# Nanobody substitutions against a DUF4031 domain-containing protein

The target was a DUF4031 domain-containing protein.

Target sequence: MTVYVDDMYRTAMGRFRHMKMSHMIADSTDELLAMADRIGLKRKWLQKAGTADEHFDIGMGLRAKAVAAGAVEITMRELQRRCAARRSATTHEQSN

Starting nanobody, numbered sequentially: EVQLVESGGGLVQAGGSLRLSCVASGIDYDGYFMAWYRQPPGNERDWVATIQEDDTEYADSVKGRFTVSRDNAKNTLYLQMNSLEPEDTATYYCWDFIDDIWGQGTLVTVSS

Folding the sequences together gives this model.
């Protein structure tokens, strides 16, 4: 079970007039919140809580802390793929 | 409703200092994701600094001269600007990343 940070900061989407941002997600909500606690990011900033797109938005400083604490660096495309897979799994379970 | 009001701009000689303030209302300010931007005359708005929790990040052009801080009790974000240069002349804005809301801006003019 792993925490991931993406590379959005390298793209035009993740750079607003030179500011750099990335996403942080995890395999579970508990893991995501534990990492937030560890790097000093308050849990209240969790976006889209309880959904397949659940994440934190992090700047370069918090991103570096997450990586130092064991977060896996992935591409923004891979992050979107993981979120999409969670969305499909959730829809299947609810349909049953 | 989130509102941001910048103040503290003015005319200053090169080498001087100014401290800008951004008072925020309508948000839970503790740890809030805020940024400073500036728009030089005739140019586009450009990033200056960001604060997220206790972590700050600075544009290379201001690193070592500018410092962002906050006072959660006053819902106020500060930008301390030292060793000012004529190229720092701009309208300075604070920005709420979460709600995508800008203040009205405060003009800083650095004379040579």
């Amino acid at each position: 079970m792993t925490v991931y940070v993406d590379d959005m900061y390298r793209t035009a989407m993740g750079r607003f007039r030179h500011m750099k941002m990335s996403h942080m997600i995890a395999d579970s909500t508990d893991e995501l919140l534990a990492m937030a606690d560890r790097i000093g990011l308050k849990r209240k900033w969790l976006q889209k809580a309880g959904t397949a797109d659940e994440h934190f938005d992090i700047g370069m400083g918090l991103r570096a802390k997450a990586v130092a604490a064991g977060a896996v660096e992935i591409t923004m495309r891979e992050l979107q793929r993981r979120c999409a897979a969670r969305r499909s799994a959730t829809t299947h379970e609810q349909s049953n | 409703e989130v509102q941001l009001v910048e103040s503290g701009g003015g005319l200053v000689q090169a080498g001087g200092s100014l401290r800008l303030s951004c008072v925020a209302s309508g948000i839970d300010y503790d740890g809030y994701f805020m940024a400073w931007y500036r728009q030089p005359p005739g140019n586009e708005r450009d990033w200056v600094a960001t604060i997220q929790e206790d972590d700050t990040e600075y544009a290379d052009s201001v690193k070592g001269r500018f410092t962002v801080s906050r006072d959660n009790a006053k819902n106020t974000l500060y930008l301390q600007m030292n060793s000012l240069e004529p190229e720092d002349t701009a309208t300075y804005y604070c920005w709420d990343f979460i709600d995508d809301i800008w203040g009205q801006g405060t003009l800083v003019t650095v004379s040579s």

All structures and binding outcomes below were computed rather than measured.

## Gly31 to Lys and Tyr32 to Phe

Gly31 to Lys and Tyr32 to Phe, within the binder's CDR1, were predicted to disfavor binding relative to the starting sequence. Gly31 had grazed target Lys42 and Trp45, while Tyr32 had rested against Trp45. The design could not be placed reliably. A lysine beside target Lys42 may have been repelled, although neither substitution was isolated.

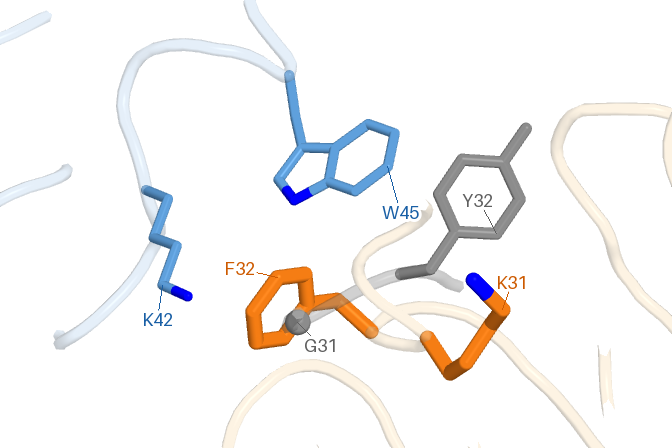
Gly31 to Lys and Tyr32 to Phe near target Lys42 and Trp45, with old side chains gray, new ones orange and target residues blue. In every panel, a dashed line is a polar contact in that particular model; a bond that most other predictions lack is treated as absent in the text.

## Tyr32 to Arg and Phe33 to Leu

Introducing Tyr32 to Arg and Phe33 to Leu gave much tighter predicted binding, and this design became the parent sequence. Like their predecessors, Arg32 lay against target Trp45 and Leu33 against Met21. Binder Asp28 and Asp30 gained contacts with target Trp45, and Asp30 added a salt bridge to Lys44, although framework contacts with target Phe16 and Arg17 were lost. Together, the substitutions may have seated CDR1 better.

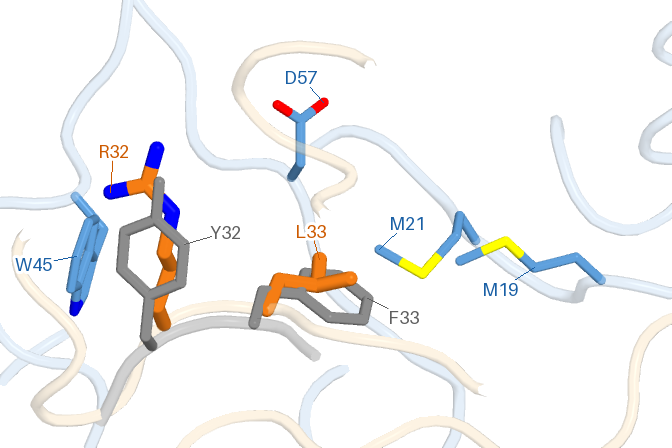
Tyr32 to Arg and Phe33 to Leu near target Met19, Met21, Trp45 and Asp57.

## Asp30 to Tyr, Gly31 to Ser and Asp100 to Ser

The predicted consequence of Asp30 to Tyr, Gly31 to Ser and Asp100 to Ser was greatly weakened binding. Asp30 had formed salt bridges with target Lys42 and Lys44, whereas Gly31 and Asp100 had made only marginal contact. No dependable pose emerged, possibly because CDR1 lost charge while gaining bulk.

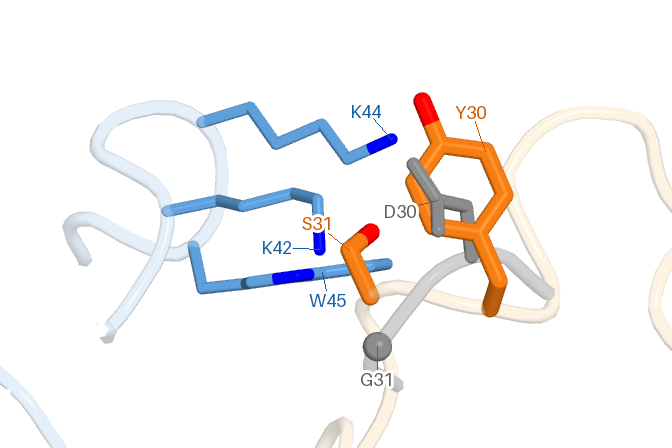
Asp30 to Tyr and Gly31 to Ser, overlaid on the parent pose near target Lys42, Lys44 and Trp45.

## Asp28 to Asn and Gln52 to Asp

Carrying Asp28 to Asn and Gln52 to Asp, the binder formed a far weaker predicted interaction than the parent sequence. Asp28 had paired with target Lys44, and Gln52 had hydrogen-bonded to the backbone of target Asp57 and Gly59. The new pose was uncertain, but asparagine cannot form a salt bridge, and a short acid near target Asp57 probably fitted poorly.

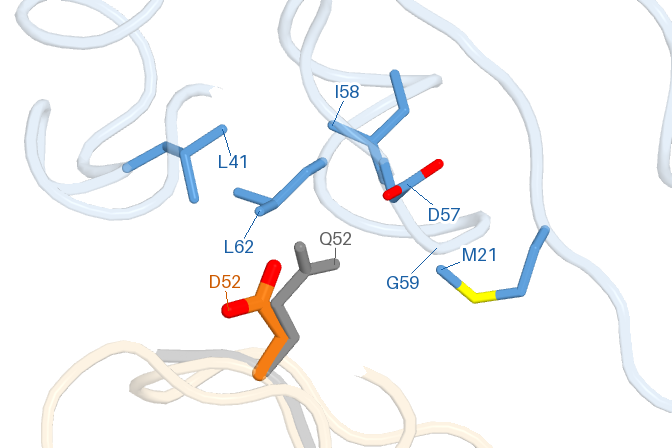
Gln52 to Asp, overlaid on the parent pose near target Asp57, Ile58, Gly59 and Leu62.

## Asp30 to Gly, Phe97 to Tyr and Ile98 to Val

The expected effect of Asp30 to Gly, Phe97 to Tyr and Ile98 to Val was neither stronger nor weaker binding, so the parent sequence was retained. Gly30 gave up the salt bridges to target Lys42 and Lys44. Meanwhile, Tyr97 reached target Met21 and hydrogen-bonded to Asp57, and Val98 met target Trp45. Gains in CDR3 may have offset losses in CDR1.

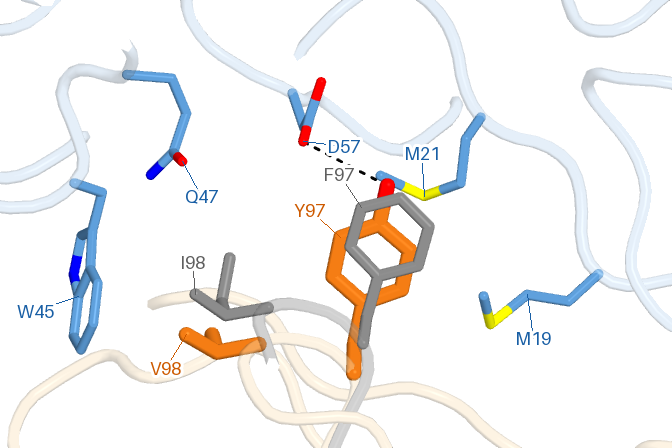
Phe97 to Tyr and Ile98 to Val near target Met19, Met21, Trp45 and Asp57.

## Glu53 to Ser

The Glu53 to Ser design was modelled as a compromised binder. Glu53 had touched target Leu41 and engaged Lys42 through both a salt bridge and a hydrogen bond to its backbone. Serine bonded to the backbone of target Gly40 instead, apparently an incomplete replacement for the longer, charged side chain.

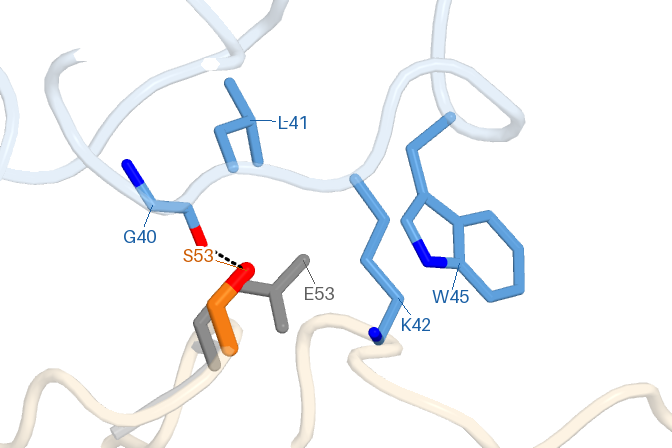
Glu53 to Ser near target Gly40, Leu41, Lys42 and Trp45.

## Gly31 to Phe

Gly31 to Phe, within CDR1, was predicted to disfavor binding strongly. Glycine had only brushed target Lys42 and Trp45, yet phenylalanine left the binder without a reliable pose. The position may have lacked room for a ring, or required glycine's backbone flexibility.

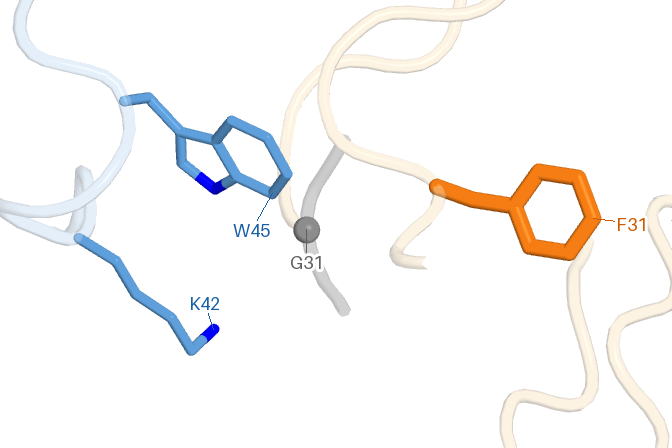
Gly31 to Phe, overlaid on the parent pose near target Lys42 and Trp45.

## Glu53 to Leu

Introducing Glu53 to Leu gave much looser predicted binding and no well-defined complex. Leucine's side chain could supply neither glutamate's salt bridge to target Lys42 nor a hydrogen bond to that loop's backbone, which may explain why it fared worse than serine.

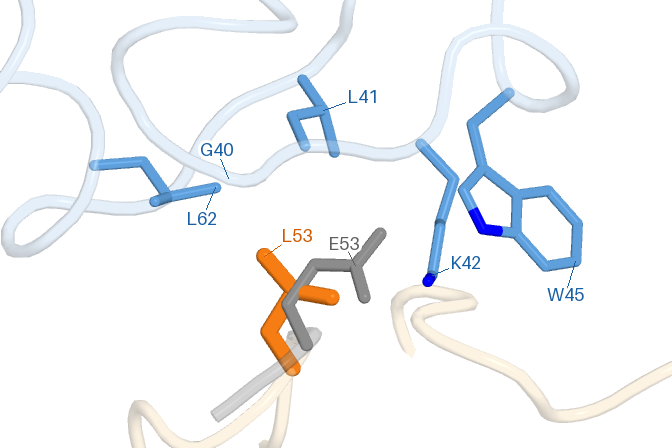
Glu53 to Leu near target Gly40, Leu41 and Lys42.

## Asp28 to Thr, Asp30 to Ile and Arg32 to Leu

The computed consequence of Asp28 to Thr, Asp30 to Ile and Arg32 to Leu was severely weakened binding. All three original residues had contacted target Trp45, and the aspartates had complemented the neighboring target lysines. No trustworthy pose remained, plausibly because both acids were removed from this basic patch.

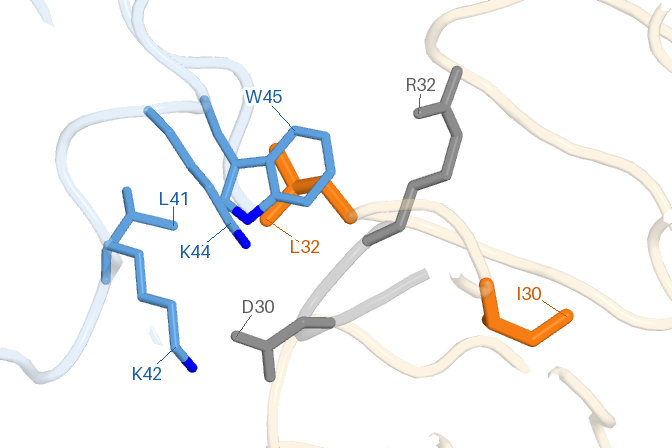
Asp30 to Ile and Arg32 to Leu, overlaid on the parent pose near target Lys42, Lys44 and Trp45.

## Asp30 to Trp, Ile98 to Tyr and Asp100 to Ile

With Asp30 to Trp, Ile98 to Tyr and Asp100 to Ile, the modelled interaction was far weaker than that of the parent sequence, and its geometry was unresolved. Ile98 and Asp100 had scarcely reached target Gln47 and Arg15, respectively. Tryptophan removed an acid facing target Lys42 and Lys44 and may have crowded them, though the CDR3 substitutions could also have contributed.

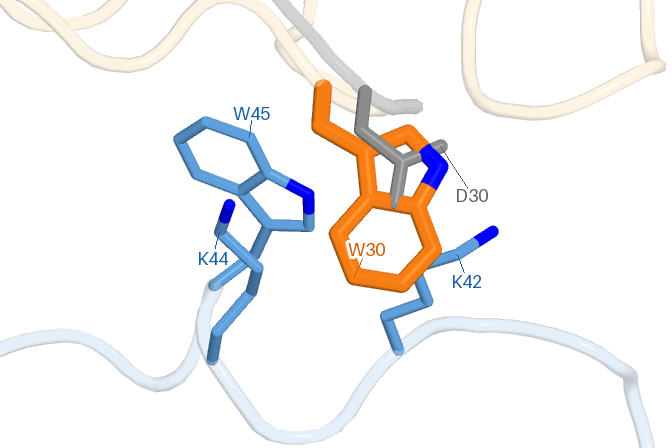
Asp30 to Trp near target Lys42, Lys44 and Trp45.

## Asp55 to Glu

The expected effect of Asp55 to Glu was stronger binding, and the design became the parent sequence. Both acids at this CDR2 position lay against target Gly61 and Leu62 and paired with Lys65. Elsewhere, binder Trp47, Glu57 and Asp60 gained contacts with target Lys20. The extra methylene may have allowed that adjustment while preserving the salt bridge.

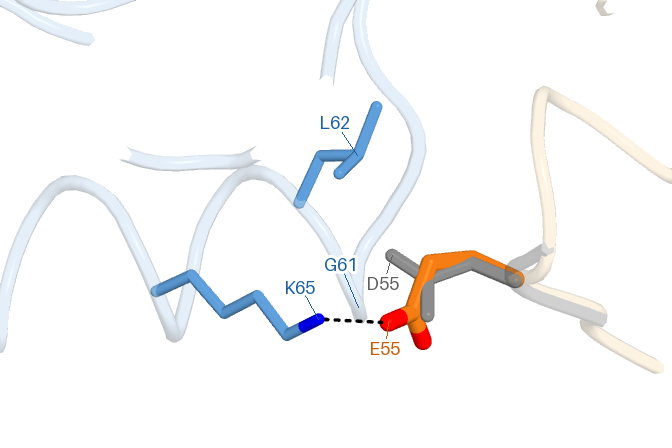
Asp55 to Glu near target Gly61, Leu62 and Lys65.

## Tyr58 to Leu, Trp95 to Ile and Phe97 to Tyr

The design combining Tyr58 to Leu, Trp95 to Ile and Phe97 to Tyr behaved in prediction as an improved binder and became the parent sequence. Leu58 lost a backbone hydrogen bond to target Lys20, and Ile95 kept target Phe16 but relinquished Arg15 and Met19. Tyr97 added target Met21, while framework Tyr37 gained hydrogen bonds to the backbone of target Phe16 and Arg17. A smaller residue at 95 may have let this target loop settle, but its contribution was not isolated.

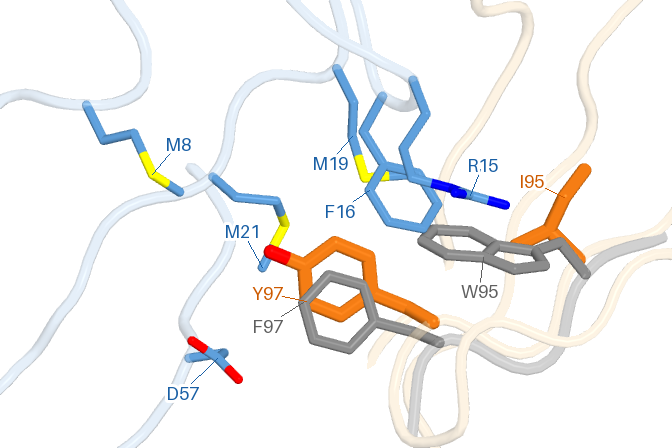
Trp95 to Ile and Phe97 to Tyr near target Arg15, Phe16, Met19, Met21 and Asp57.

## Glu53 to Gly

Glu53 to Gly, within CDR2, strongly disfavored binding in the prediction. The contacts with target Gly40, Leu41 and Lys42 disappeared, and binder Ile98 no longer rested on target Trp45. Unlike serine, glycine offered no substitute hydrogen bond, consistent with glutamate acting as a polar anchor.

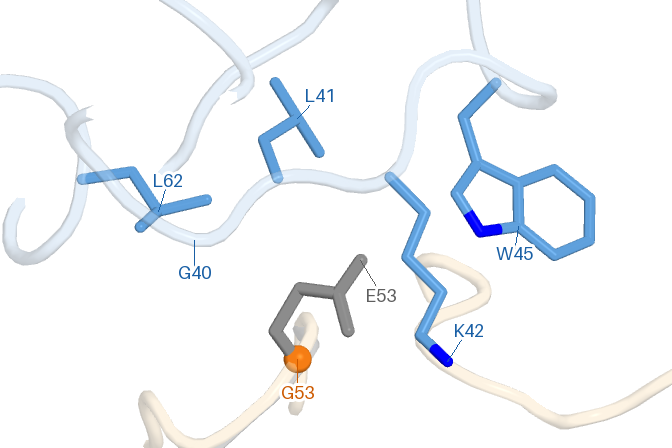
Glu53 to Gly near target Gly40, Leu41, Lys42 and Trp45.

## Tyr97 to Phe

Reverting Tyr97 to Phe gave looser predicted binding, isolating a benefit of the hydroxyl in this parent sequence. Both rings touched target Phe16, Met19, Met21 and Asp57, so direct contacts did not explain the difference. Binder Leu33, Ile98 and Asp100 lost packing against the target, suggesting an indirect effect.

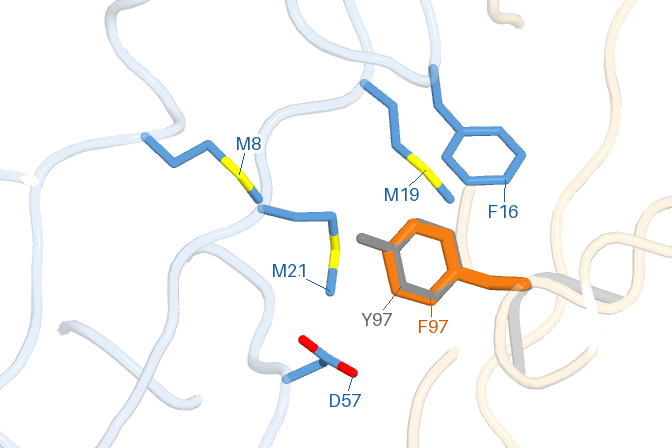
Tyr97 to Phe near target Phe16, Met19, Met21 and Asp57.

## Gln52 to Thr and Glu53 to Trp

The predicted consequence of Gln52 to Thr and Glu53 to Trp was sharply weakened binding, with no convincing pose. The original pair had hydrogen-bonded to the target backbone at Asp57, Gly59 and Lys42. Threonine probably lacked glutamine's reach, and tryptophan replaced a complementary charge with bulk.

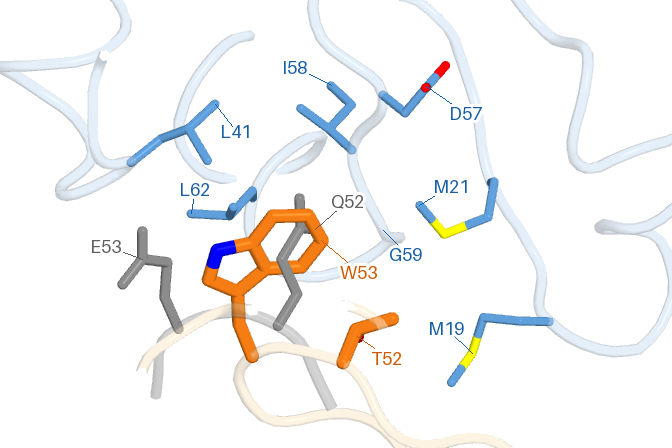
Gln52 to Thr and Glu53 to Trp near target Leu41, Asp57, Gly59 and Leu62.

## Asp28 to Leu, Glu55 to Ser and Glu57 to Ile

Carrying Asp28 to Leu, Glu55 to Ser and Glu57 to Ile, the binder formed a much weaker computed interaction than the parent sequence. Leu28 and Ser55 lost the salt bridges to target Lys44 and Lys65, respectively, and binder position 57 exchanged target Met60 for Gly61. Framework Tyr37 also released target Phe16 and Arg17. Lost charge pairing was a plausible cause.

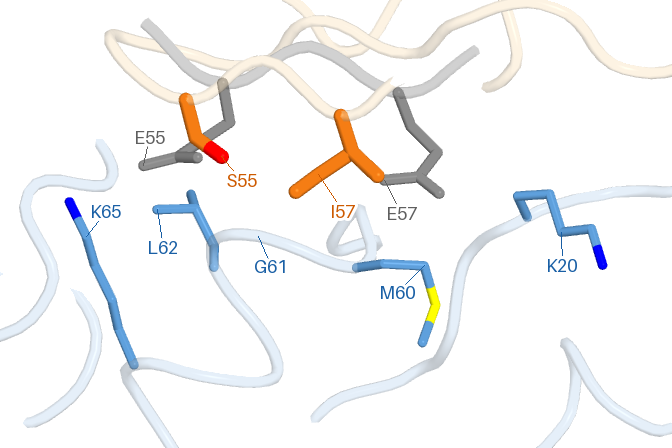
Glu55 to Ser and Glu57 to Ile near target Met60, Gly61, Leu62 and Lys65.

## Asp30 to Asn, Glu53 to Arg and Ile98 to Val

The expected effect of Asp30 to Asn, Glu53 to Arg and Ile98 to Val was far weaker binding. Both acids had paired with target Lys42, and Ile98 had leaned on target Trp45. The design had no dependable placement, perhaps because neutralizing one acid and reversing the other's charge turned attraction into repulsion.

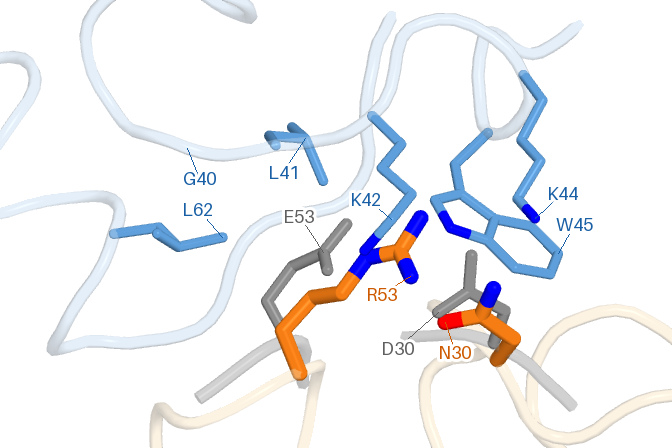
Asp30 to Asn and Glu53 to Arg, overlaid on the parent pose near target Lys42, Lys44 and Trp45.

## The resulting sequence and the target's preferences

The best design carried Tyr32 to Arg, Phe33 to Leu, Asp55 to Glu, Tyr58 to Leu, Trp95 to Ile and Phe97 to Tyr. It was predicted to bind far better than the starting nanobody, through a confidently modelled interface.

Final sequence: EVQLVESGGGLVQAGGSLRLSCVASGIDYDGRLMAWYRQPPGNERDWVATIQEDETELADSVKGRFTVSRDNAKNTLYLQMNSLEPEDTATYYCIDYIDDIWGQGTLVTVSS

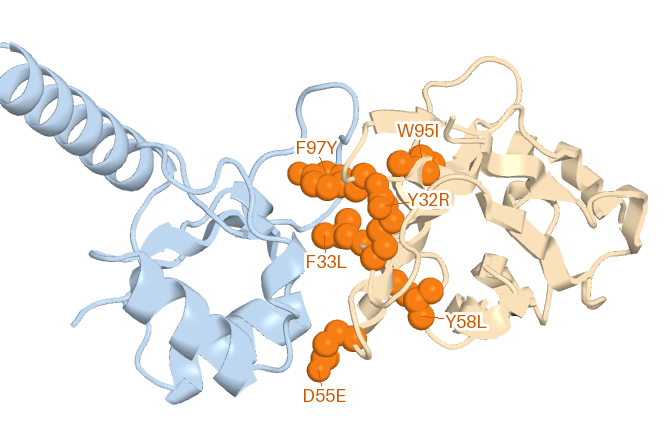
The final complex, with the target pale blue, the binder pale orange and substituted side chains as orange spheres.

The predictions favored binder acids facing target lysines: Asp28 and Asp30 at the Lys42 and Lys44 patch, Glu53 at Lys42, and glutamate over aspartate at position 55, opposite Lys65. Evidence was clearest for Glu53, where every replacement tried was unfavorable. Binder Gln52 and Tyr37 supplied hydrogen bonds to the target backbone. Against target Phe16, Met19 and Met21, tyrosine was preferred to phenylalanine at binder position 97, while Arg32, Leu33, Leu58 and Ile95 were supported only in combinations.

The predictions argued against neutral or basic residues at binder position 53, shortening Gln52, enlarging Gly31, placing bulky residues at position 30 and removing several interface acids together, although only positions 31 and 53 among these were tested singly.